# Antibody mutations against a DUF5678 domain-containing protein

The target is a DUF5678 domain-containing protein from Lachnospiraceae, possibly one domain of it: MTKKEKQRLHRELQSYYSKGIPLLLNGKKSTVKGIEKACRIAEAGEYMRDYIQDERGKLLGLSFDYIGKSSP

The starting binder is an antibody Fv with a heavy and a light chain: VH: QVQLVQSGAEVKKPGSSVKVSCKASGYTFTSFLISWVRQAPGQGLEYLGIINAYGGETNYNEKFKGRVTITADKSTSTAYMELSSLRSEDTAVYYCARKPRGSYDAKLNTDVWGQGTMVTVSS VL: DVVMTQSPLSLPVTLGQPASISCRSSQSLYVRELGDLLYWFQQRPGQSPRRLIYEVSNRDSGVPDRFSGSGSGTDFTLKISRVEAEDVGVYYCMQGKHSPETFGQGTKLEIK

This is the structural model for those sequences.
């Protein structure tokens, strides 16, 4: 990830954290730092955001779901 | 009663396109990822791609990049898969599936599949 | 693409007897922070596929405990402790580490 991409991700995750929205990695409880580490290791595009909502559309949680690494 | 209902079987000529619909009911459509998988007659399963129904973000199997387009219509709770430049090798049953939510909520940690749509490509 | 190789491809079993299906990947499926991303699916005759096991050994909700998964790295196994009539179908392993996700060829389980 570029420095710019890391900063954008950090701001996004801190925004959710400050709102009390749980953060998850592949559906398991995680932290801002845990997700940043996973995304830094995994290359861009290997995770997809999964927006967990109630029946009214309120955001209950955000999971970063692993969708795979492109073959080298 | 979570349900994914797909559009009906289609017979197509080589070189044409097909667009399969997948209508969701019984859950919050934008809260789950939808994947598309196909199964040629007598063969195994092959992933085509995935969409985030919330924001429309997609990821495609590179084998089909340029020929496959996956979309979602929030107002009708319907996902679509369009495959262009059809060949006889594209003859298959096409499935949509709602991805499980991992371990966050055990009741939501099950996949849900559409019934499948047979697409036959022949001249 | 990562090749997933299942063995056997055809598995006739007497009711009440155990069954075992092997799955081998051409590359390691281990992802740091996530573990081995190996999944098992069942497809009963005339039905859509259904996930049974995620991340090697975790059963999905509603999957009977007679199904168990094990393995690591490149070698994985699905076991059925006592085969029942409802277990007839084709079983697929799938890897989720390498894009695209790829499936094994399938193992057809039949009652003898």
């Amino acid at each position: 990830m570029t420095k710019k991409e890391k900063q954008r991700l950090h701001r996004e995750l801190q925004s959710y954290y400050s709102k009390g929205i749980p953060l998850l990695l592949n559906g398991k409880k995680s932290t801002v730092k845990g997700i940043e580490k996973a995304c830094r290791i995994a290359e861009a595009g290997e995770y997809m955001r999964d927006y967990i909502q109630d029946e009214r559309g309120k955001l209950l949680g955000l999971s970063f779901d692993y969708i795979g690494k492109s073959s080298p | 009663q979570v349900q994914l209902v797909q559009s009906g079987a289609e017979v197509k000529k080589p070189g044409s396109s097909v667009k399969v619909s997948c209508k969701a009911s019984g859950y919050t459509f934008t809260s789950f990822l939808i994947s598309w998988v196909r199964q040629a007659p007598g063969q195994g399963l092959e992933y085509l791609g995935i969409i985030n129904a919330y924001g429309g973000e997609t990821n495609y199997n590179e084998k089909f990049k340029g020929r496959v387009t996956i979309t979602a219509d929030k107002s009708t709770s319907t996902a679509y898969m369009e495959l262009s430049s059809l060949r006889s090798e594209d003859t298959a049953v096409y499935y949509c599936a709602r991805k499980p939510r991992g371990s966050y909520d055990a009741k939501l940690n099950t996949d849900v599949w559409g019934q499948g749509t047979m697409v036959t490509v022949s001249s | 693409d990562v090749v997933m190789t299942q063995s056997p491809l055809s598995l006739p079993v007497t009711l009440g007897q155990p069954a075992s299906i092997s799955c081998r990947s051409s590359q390691s499926l281990y992802v740091r922070e996530l573990g081995d991303l190996l999944y098992w699916f069942q497809q009963r005759p005339g039905q859509s596929p259904r996930r049974l096991i995620y991340e090697v050994s975790n059963r999905d909700s509603g999957v009977p405990d007679r199904f168990s998964g094990s393995g690591s790295g490149t070698d994985f196994t699905l076991k059925i402790s006592r085969v029942e009539a409802e277990d007839v179908g084709v079983y697929y392993c799938m890897q989720g580490k390498h894009s695209p996700e790829t499936f094994g060829q399938g193992t057809k389980l039949e009652i003898k």

The site centres on target strand residues Y47 to Q53 and D65 to Y66, with nearby loops and a helix. The heavy chain covers M48 to D54 and reaches L24 and G27. The light chain meets Y66 to K69, L25 to K28, and K37 and I41.

Numbering is sequential along each chain. Binder residues are marked heavy or light, and all others belong to the target. Every structure and binding effect here is computed, not measured. Each mutant is compared with its parent, the best design so far.

## The K69 loop and the target strands

What follows from S to D at position 99 of the light chain? The serine rests against target G68 and shares a backbone hydrogen bond with K69.

Predicted binding is weaker, so the parent stays. The mutant cannot be placed reliably on the target. A negative charge may suit this spot poorly, but there are no contacts to confirm it.

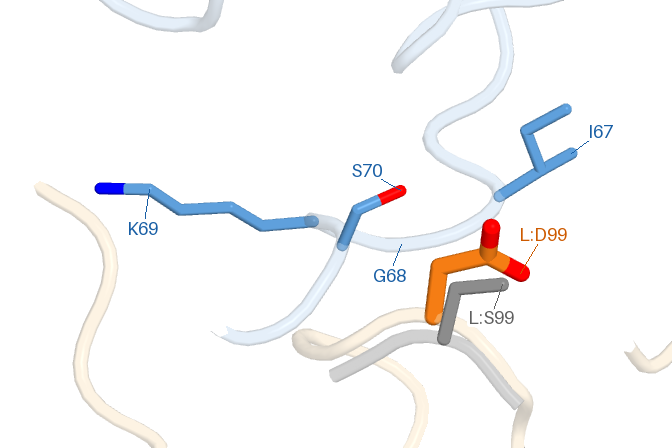
Light S to D at position 99, laid onto the parent's pose, with the old side chain gray, the new one orange and target I67 to S70 blue. Only one of the repeated predictions is pictured each time, with dashes for its possible hydrogen bonds; the description keeps to bonds found in a majority of the models.

How does the heavy chain take S to D at position 31 with S to Q at position 103? The first serine touches target Q53 and hydrogen-bonds to the backbone of Y51 and Q53. The second only grazes G27 and K28.

The pair is predicted to weaken binding greatly and is dropped. No dependable pose emerges. Aspartate cannot donate a hydrogen bond as serine does, which could matter beside a backbone, but either mutation may be responsible.

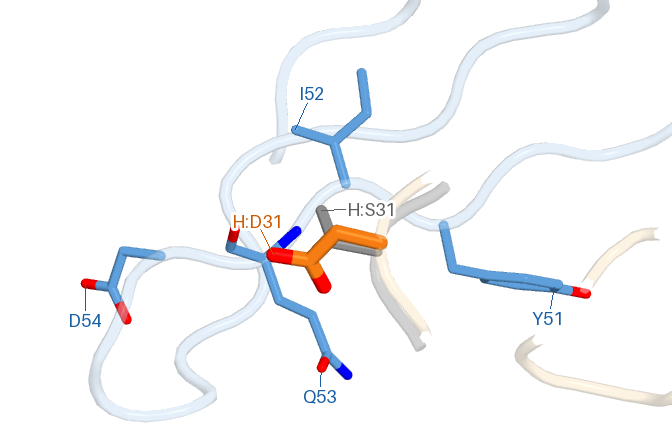
Heavy S to D at position 31, beside target Y51 to D54.

What about N to W at position 52 of the heavy chain? The asparagine lies against target M48 and Y51 and hydrogen-bonds to the R49 backbone.

This is expected to hurt, and the asparagine stays. The mutant's placement is uncertain. A bulky indole plausibly cannot fit where a small amide reaches the strand.

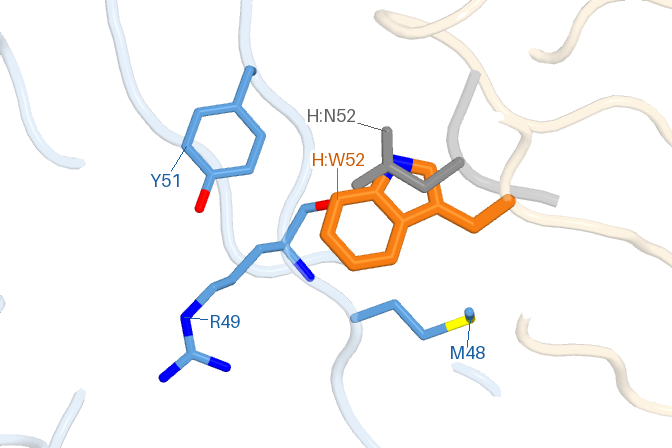
Heavy N to W at position 52, with target M48, R49 and Y51.

What if the heavy chain takes L to I at position 33 and S to N at position 103? The leucine contacts target M48, while the serine brushes G27 and K28.

Predicted binding is weaker, and neither mutation is kept. Without a trustworthy pose, the cause stays open. Isoleucine branches nearer the backbone and might fit M48 less well, but the asparagine could equally be the cost.

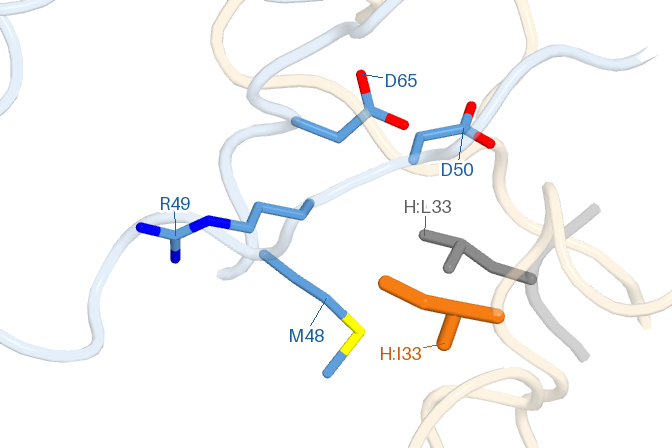
Heavy L to I at position 33, laid onto the parent's pose, with target M48, R49, D50 and D65.

## The helix, the Y51 patch and neighbouring loops

What comes of E to P at position 33 and E to Y at position 101, both in the light chain? The first glutamate forms a salt bridge with target K37, and the second has no lasting target contact.

Together they are predicted to strengthen binding, and this mutant becomes the parent. Light P33 rests on target L25, while light Y101 lies against I67 and hydrogen-bonds to the backbone of Y66 and I67. Salt bridges also appear from heavy K99 to target D65 and from heavy R101 to target D50. Added nonpolar contact and less negative charge may both contribute, though neither mutation can be credited alone.

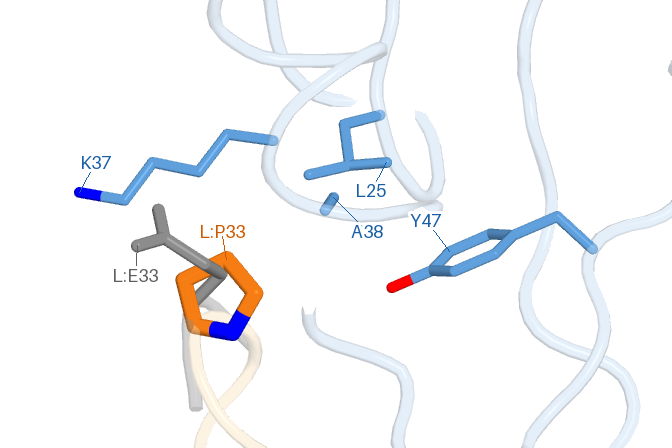
Light E to P at position 33, with target L25, K37, A38 and Y47.

How do Y to Q at position 54 and E to L at position 57 of the heavy chain fare? The tyrosine lies across target Y51 and Q53, and the glutamate touches M48.

Predicted binding is far weaker, so the parent stands. The mutant has no reliable pose. Losing the broad aromatic surface is a plausible cause, but the leucine's share is unknown.

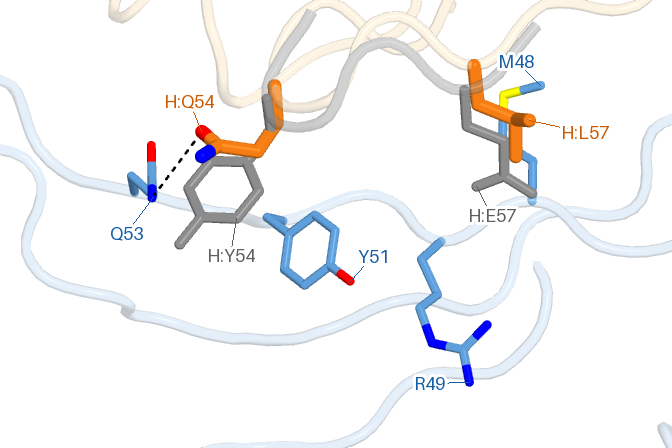
Heavy Y to Q at position 54 and E to L at position 57, with target M48, R49, Y51 and Q53.

What happens with R to W at position 32 and S to K at position 99 of the light chain? The arginine contacts target I41, and the serine's backbone pairs with that of K69.

Predicted binding is about the same, and the parent is retained. Light W32 touches target K37 and I41. Light K99 keeps the backbone bond and lies along I67 to S70, while light K97 loses its bond to Y66. The added contact seems to bring no net benefit.

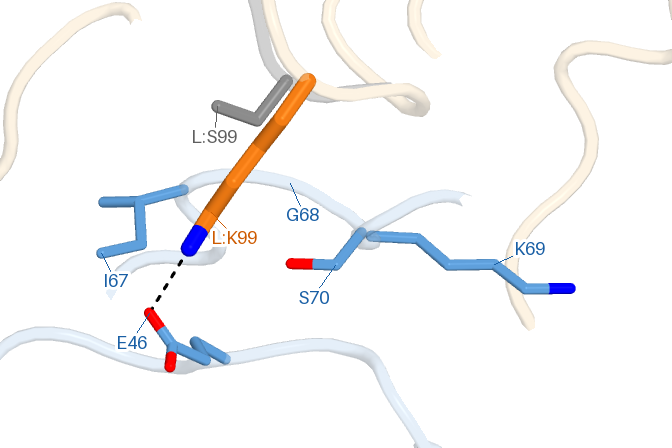
Light S to K at position 99, with target E46 and I67 to S70.

What does Y to G at position 54 of the heavy chain do alone? It removes the ring that lies on target Y51 and Q53.

The mutation is predicted to weaken binding and is set aside. Glycine makes no persistent contact. Heavy T30 also loses its backbone bond to target Q53, heavy S31 its packing against Q53, and heavy L33 its contact with D50. The ring probably steadies its neighbours as well as covering the strand.

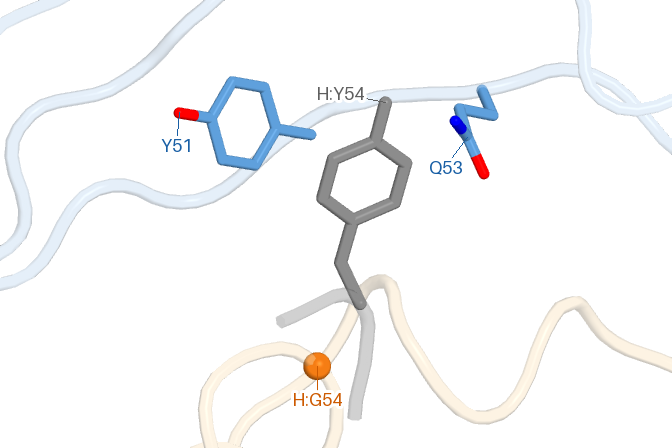
Heavy Y to G at position 54, with target Y51 and Q53.

What results from heavy R to W at position 101 with light P to Y at position 33? The arginine forms a salt bridge with target D50 and touches I52, and the proline sits on L25.

The combination is expected to hurt and is not carried forward. Light Y33 meets target K37, A38 and I41, but heavy W101 finds no stable partner. Heavy L33 gains contact with D65, while other heavy-chain packing against M48, Y51 and Q53 is lost. The missing salt bridge is a likely cost, although it is not tested separately.

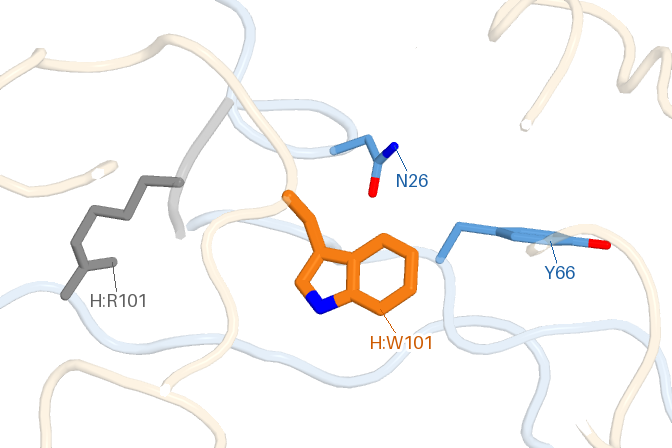
Heavy R to W at position 101, with the parent laid onto the mutant's pose and target N26 and Y66 drawn.

## Heavy CDR2 over M48 and Y51

What is the effect of G to N at position 55 of the heavy chain? The glycine has no regular contact with the target.

Predicted binding is stronger, making this mutant the parent. The asparagine only skims target Y51, and packing is lost between heavy L33 and D50, heavy I50 and M48, and heavy N52 and Y51. The contacts do not explain the gain.

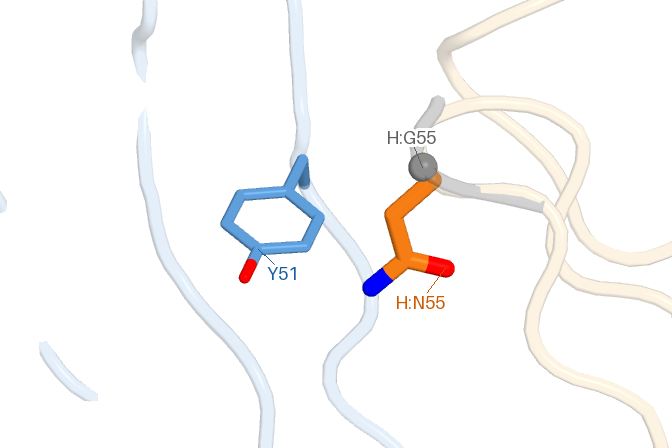
Heavy G to N at position 55, beside target Y51.

How does I to L at position 50 of the heavy chain compare? In this parent, the isoleucine scarcely reaches target M48.

Predicted binding is essentially unchanged, so isoleucine remains. Leucine settles against M48, but the salt bridge from heavy K99 to target D65 disappears. The two effects may offset each other.

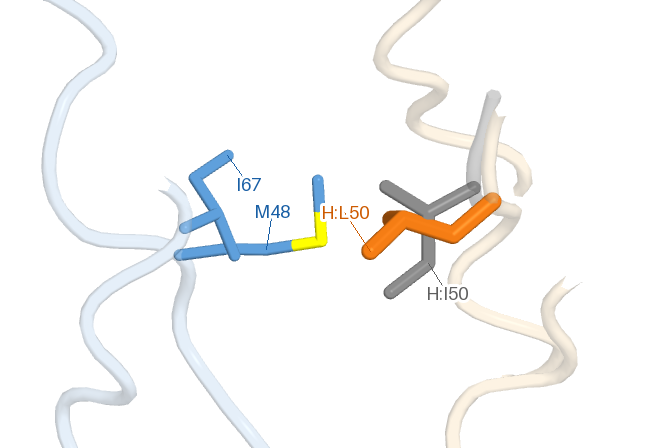
Heavy I to L at position 50, with target M48 and I67.

What about E to F at position 57 of the heavy chain, where the glutamate leans on target M48?

It is predicted to weaken binding, and the glutamate stays. Phenylalanine hardly touches M48, although heavy Y104 gains a hydrogen bond to the target's L60 backbone. Aromatic rings often pair well with methionine, but the geometry here apparently does not allow it.

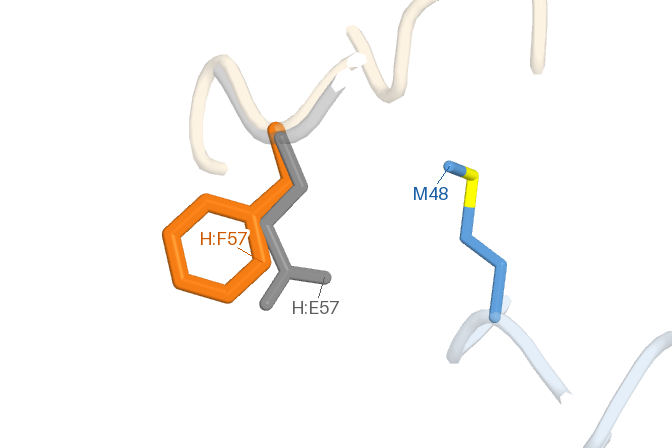
Heavy E to F at position 57, beside target M48.

What follows from Y to A at position 54 and G to K at position 102 of the heavy chain? The tyrosine covers target Y51 and Q53, and the glycine just reaches G27.

This pair is expected to hurt badly and is discarded. Alanine touches only Y51, and heavy T30 loses its backbone bond to Q53. Lysine lies against N26 and G27 and hydrogen-bonds to the N26 backbone, but heavy Y104 loses its bond to G27 and light E55 its salt bridge with K28. Each mutation may disturb a separate patch.

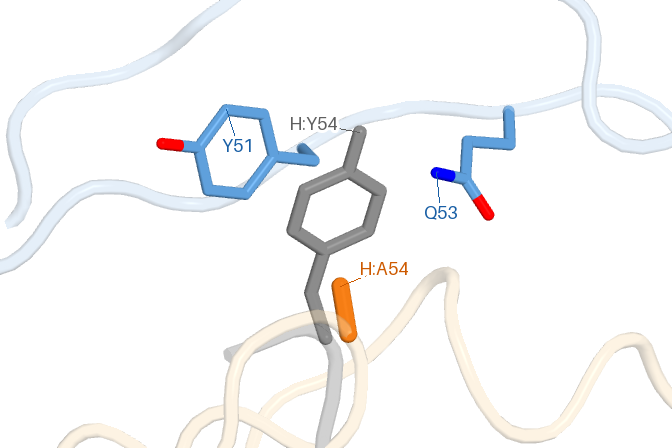
Heavy Y to A at position 54, with target Y51 and Q53.

## The loops around K69 and D54

What does S to T at position 99 of the light chain do? The serine shares a backbone hydrogen bond with target K69.

Predicted binding holds about level, and the parent is kept. Threonine preserves that bond, adds another to the K69 backbone and touches I67 and G68. As with lysine, extra side-chain contact seems to matter little here.

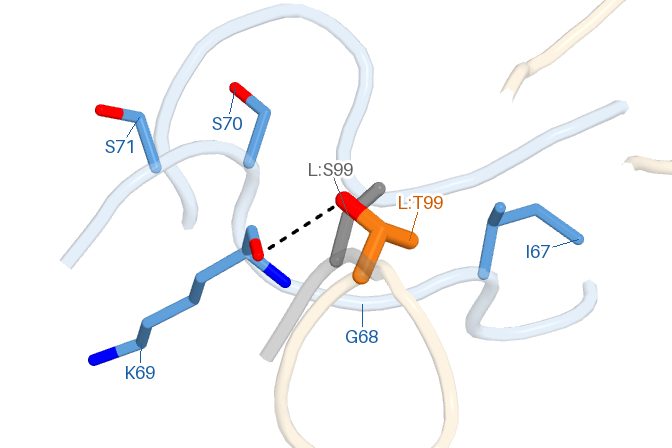
Light S to T at position 99, with target I67 to S71.

How do heavy T to V at position 28 and light K to E at position 97 fare together? The threonine hydrogen-bonds to the target's D54 backbone, and the lysine uses its own backbone to bond with Y66 and K69.

They are expected to help, and the mutant becomes the parent. Heavy V28 rests against target D54 and E55, and light E97 keeps the backbone bonds. Light H98 now touches and hydrogen-bonds to S71, and heavy S103 pairs its backbone with G27. Heavy N52 loses contact with M48, and light Y101 its bond to I67. Valine's packing or the removal of a positive charge near K69 could account for the gain.

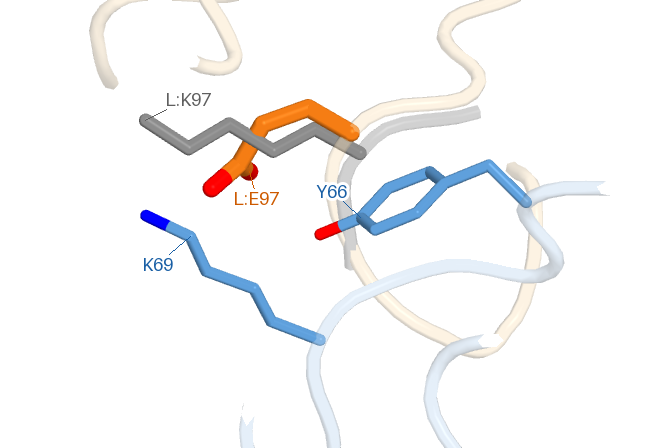
Light K to E at position 97, with target Y66 and K69.

What happens with E to G at position 97 of the light chain? The glutamate bonds to target Y66 and K69 through its backbone.

Little change in binding is predicted, so glutamate stays. Glycine keeps the K69 bond but not the one to Y66. Light H98 lets go of K69 and S71, while heavy Y104 gains contact with P22. The acidic side chain therefore seems dispensable.

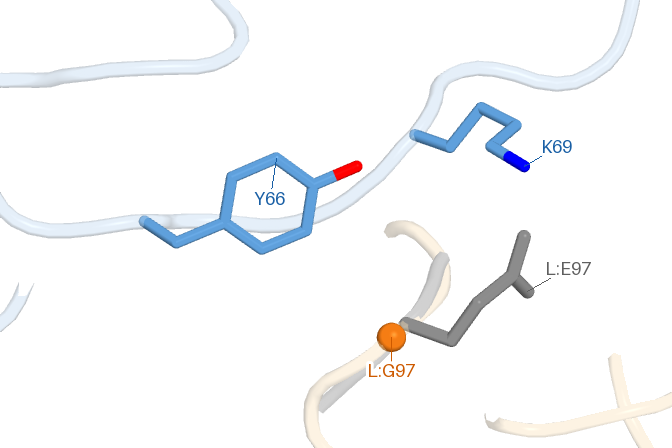
Light E to G at position 97, with target Y66 and K69.

## The whole interface

The best design overall is: VH: QVQLVQSGAEVKKPGSSVKVSCKASGYVFTSFLISWVRQAPGQGLEYLGIINAYNGETNYNEKFKGRVTITADKSTSTAYMELSSLRSEDTAVYYCARKPRGSYDAKLNTDVWGQGTMVTVSS VL: DVVMTQSPLSLPVTLGQPASISCRSSQSLYVRPLGDLLYWFQQRPGQSPRRLIYEVSNRDSGVPDRFSGSGSGTDFTLKISRVEAEDVGVYYCMQGEHSPYTFGQGTKLEIK

Its heavy chain carries T to V at position 28 and G to N at position 55. Its light chain carries E to P at position 33, K to E at position 97 and E to Y at position 101. Predicted binding is far stronger than for the starting design.

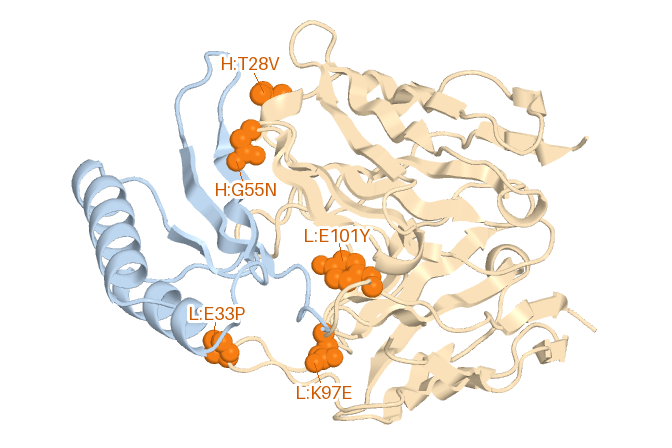
The final complex, with the target pale blue, the binder pale orange and side chains that differ from the start as orange spheres.

The predictions favor an aromatic ring at heavy position 54 over target Y51 and Q53, with small polar residues at heavy positions 31, 52 and 55. They also favor designs with positive heavy R101 facing D50, nonpolar light V31, L34 and L37 around Y66, and light P33 together with light Y101. Heavy V28 and light E97 are likewise supported only as a pair. Light positions 97 and 99 hold the K69 loop mainly through backbone bonds and accept some variety.

The predictions argue against aspartate at light position 99, large aromatics at heavy positions 52 and 57, and removing the ring at heavy position 54. Mutations at heavy positions 31, 33 and 101 to 103 also call for caution, though that evidence comes only from paired mutations.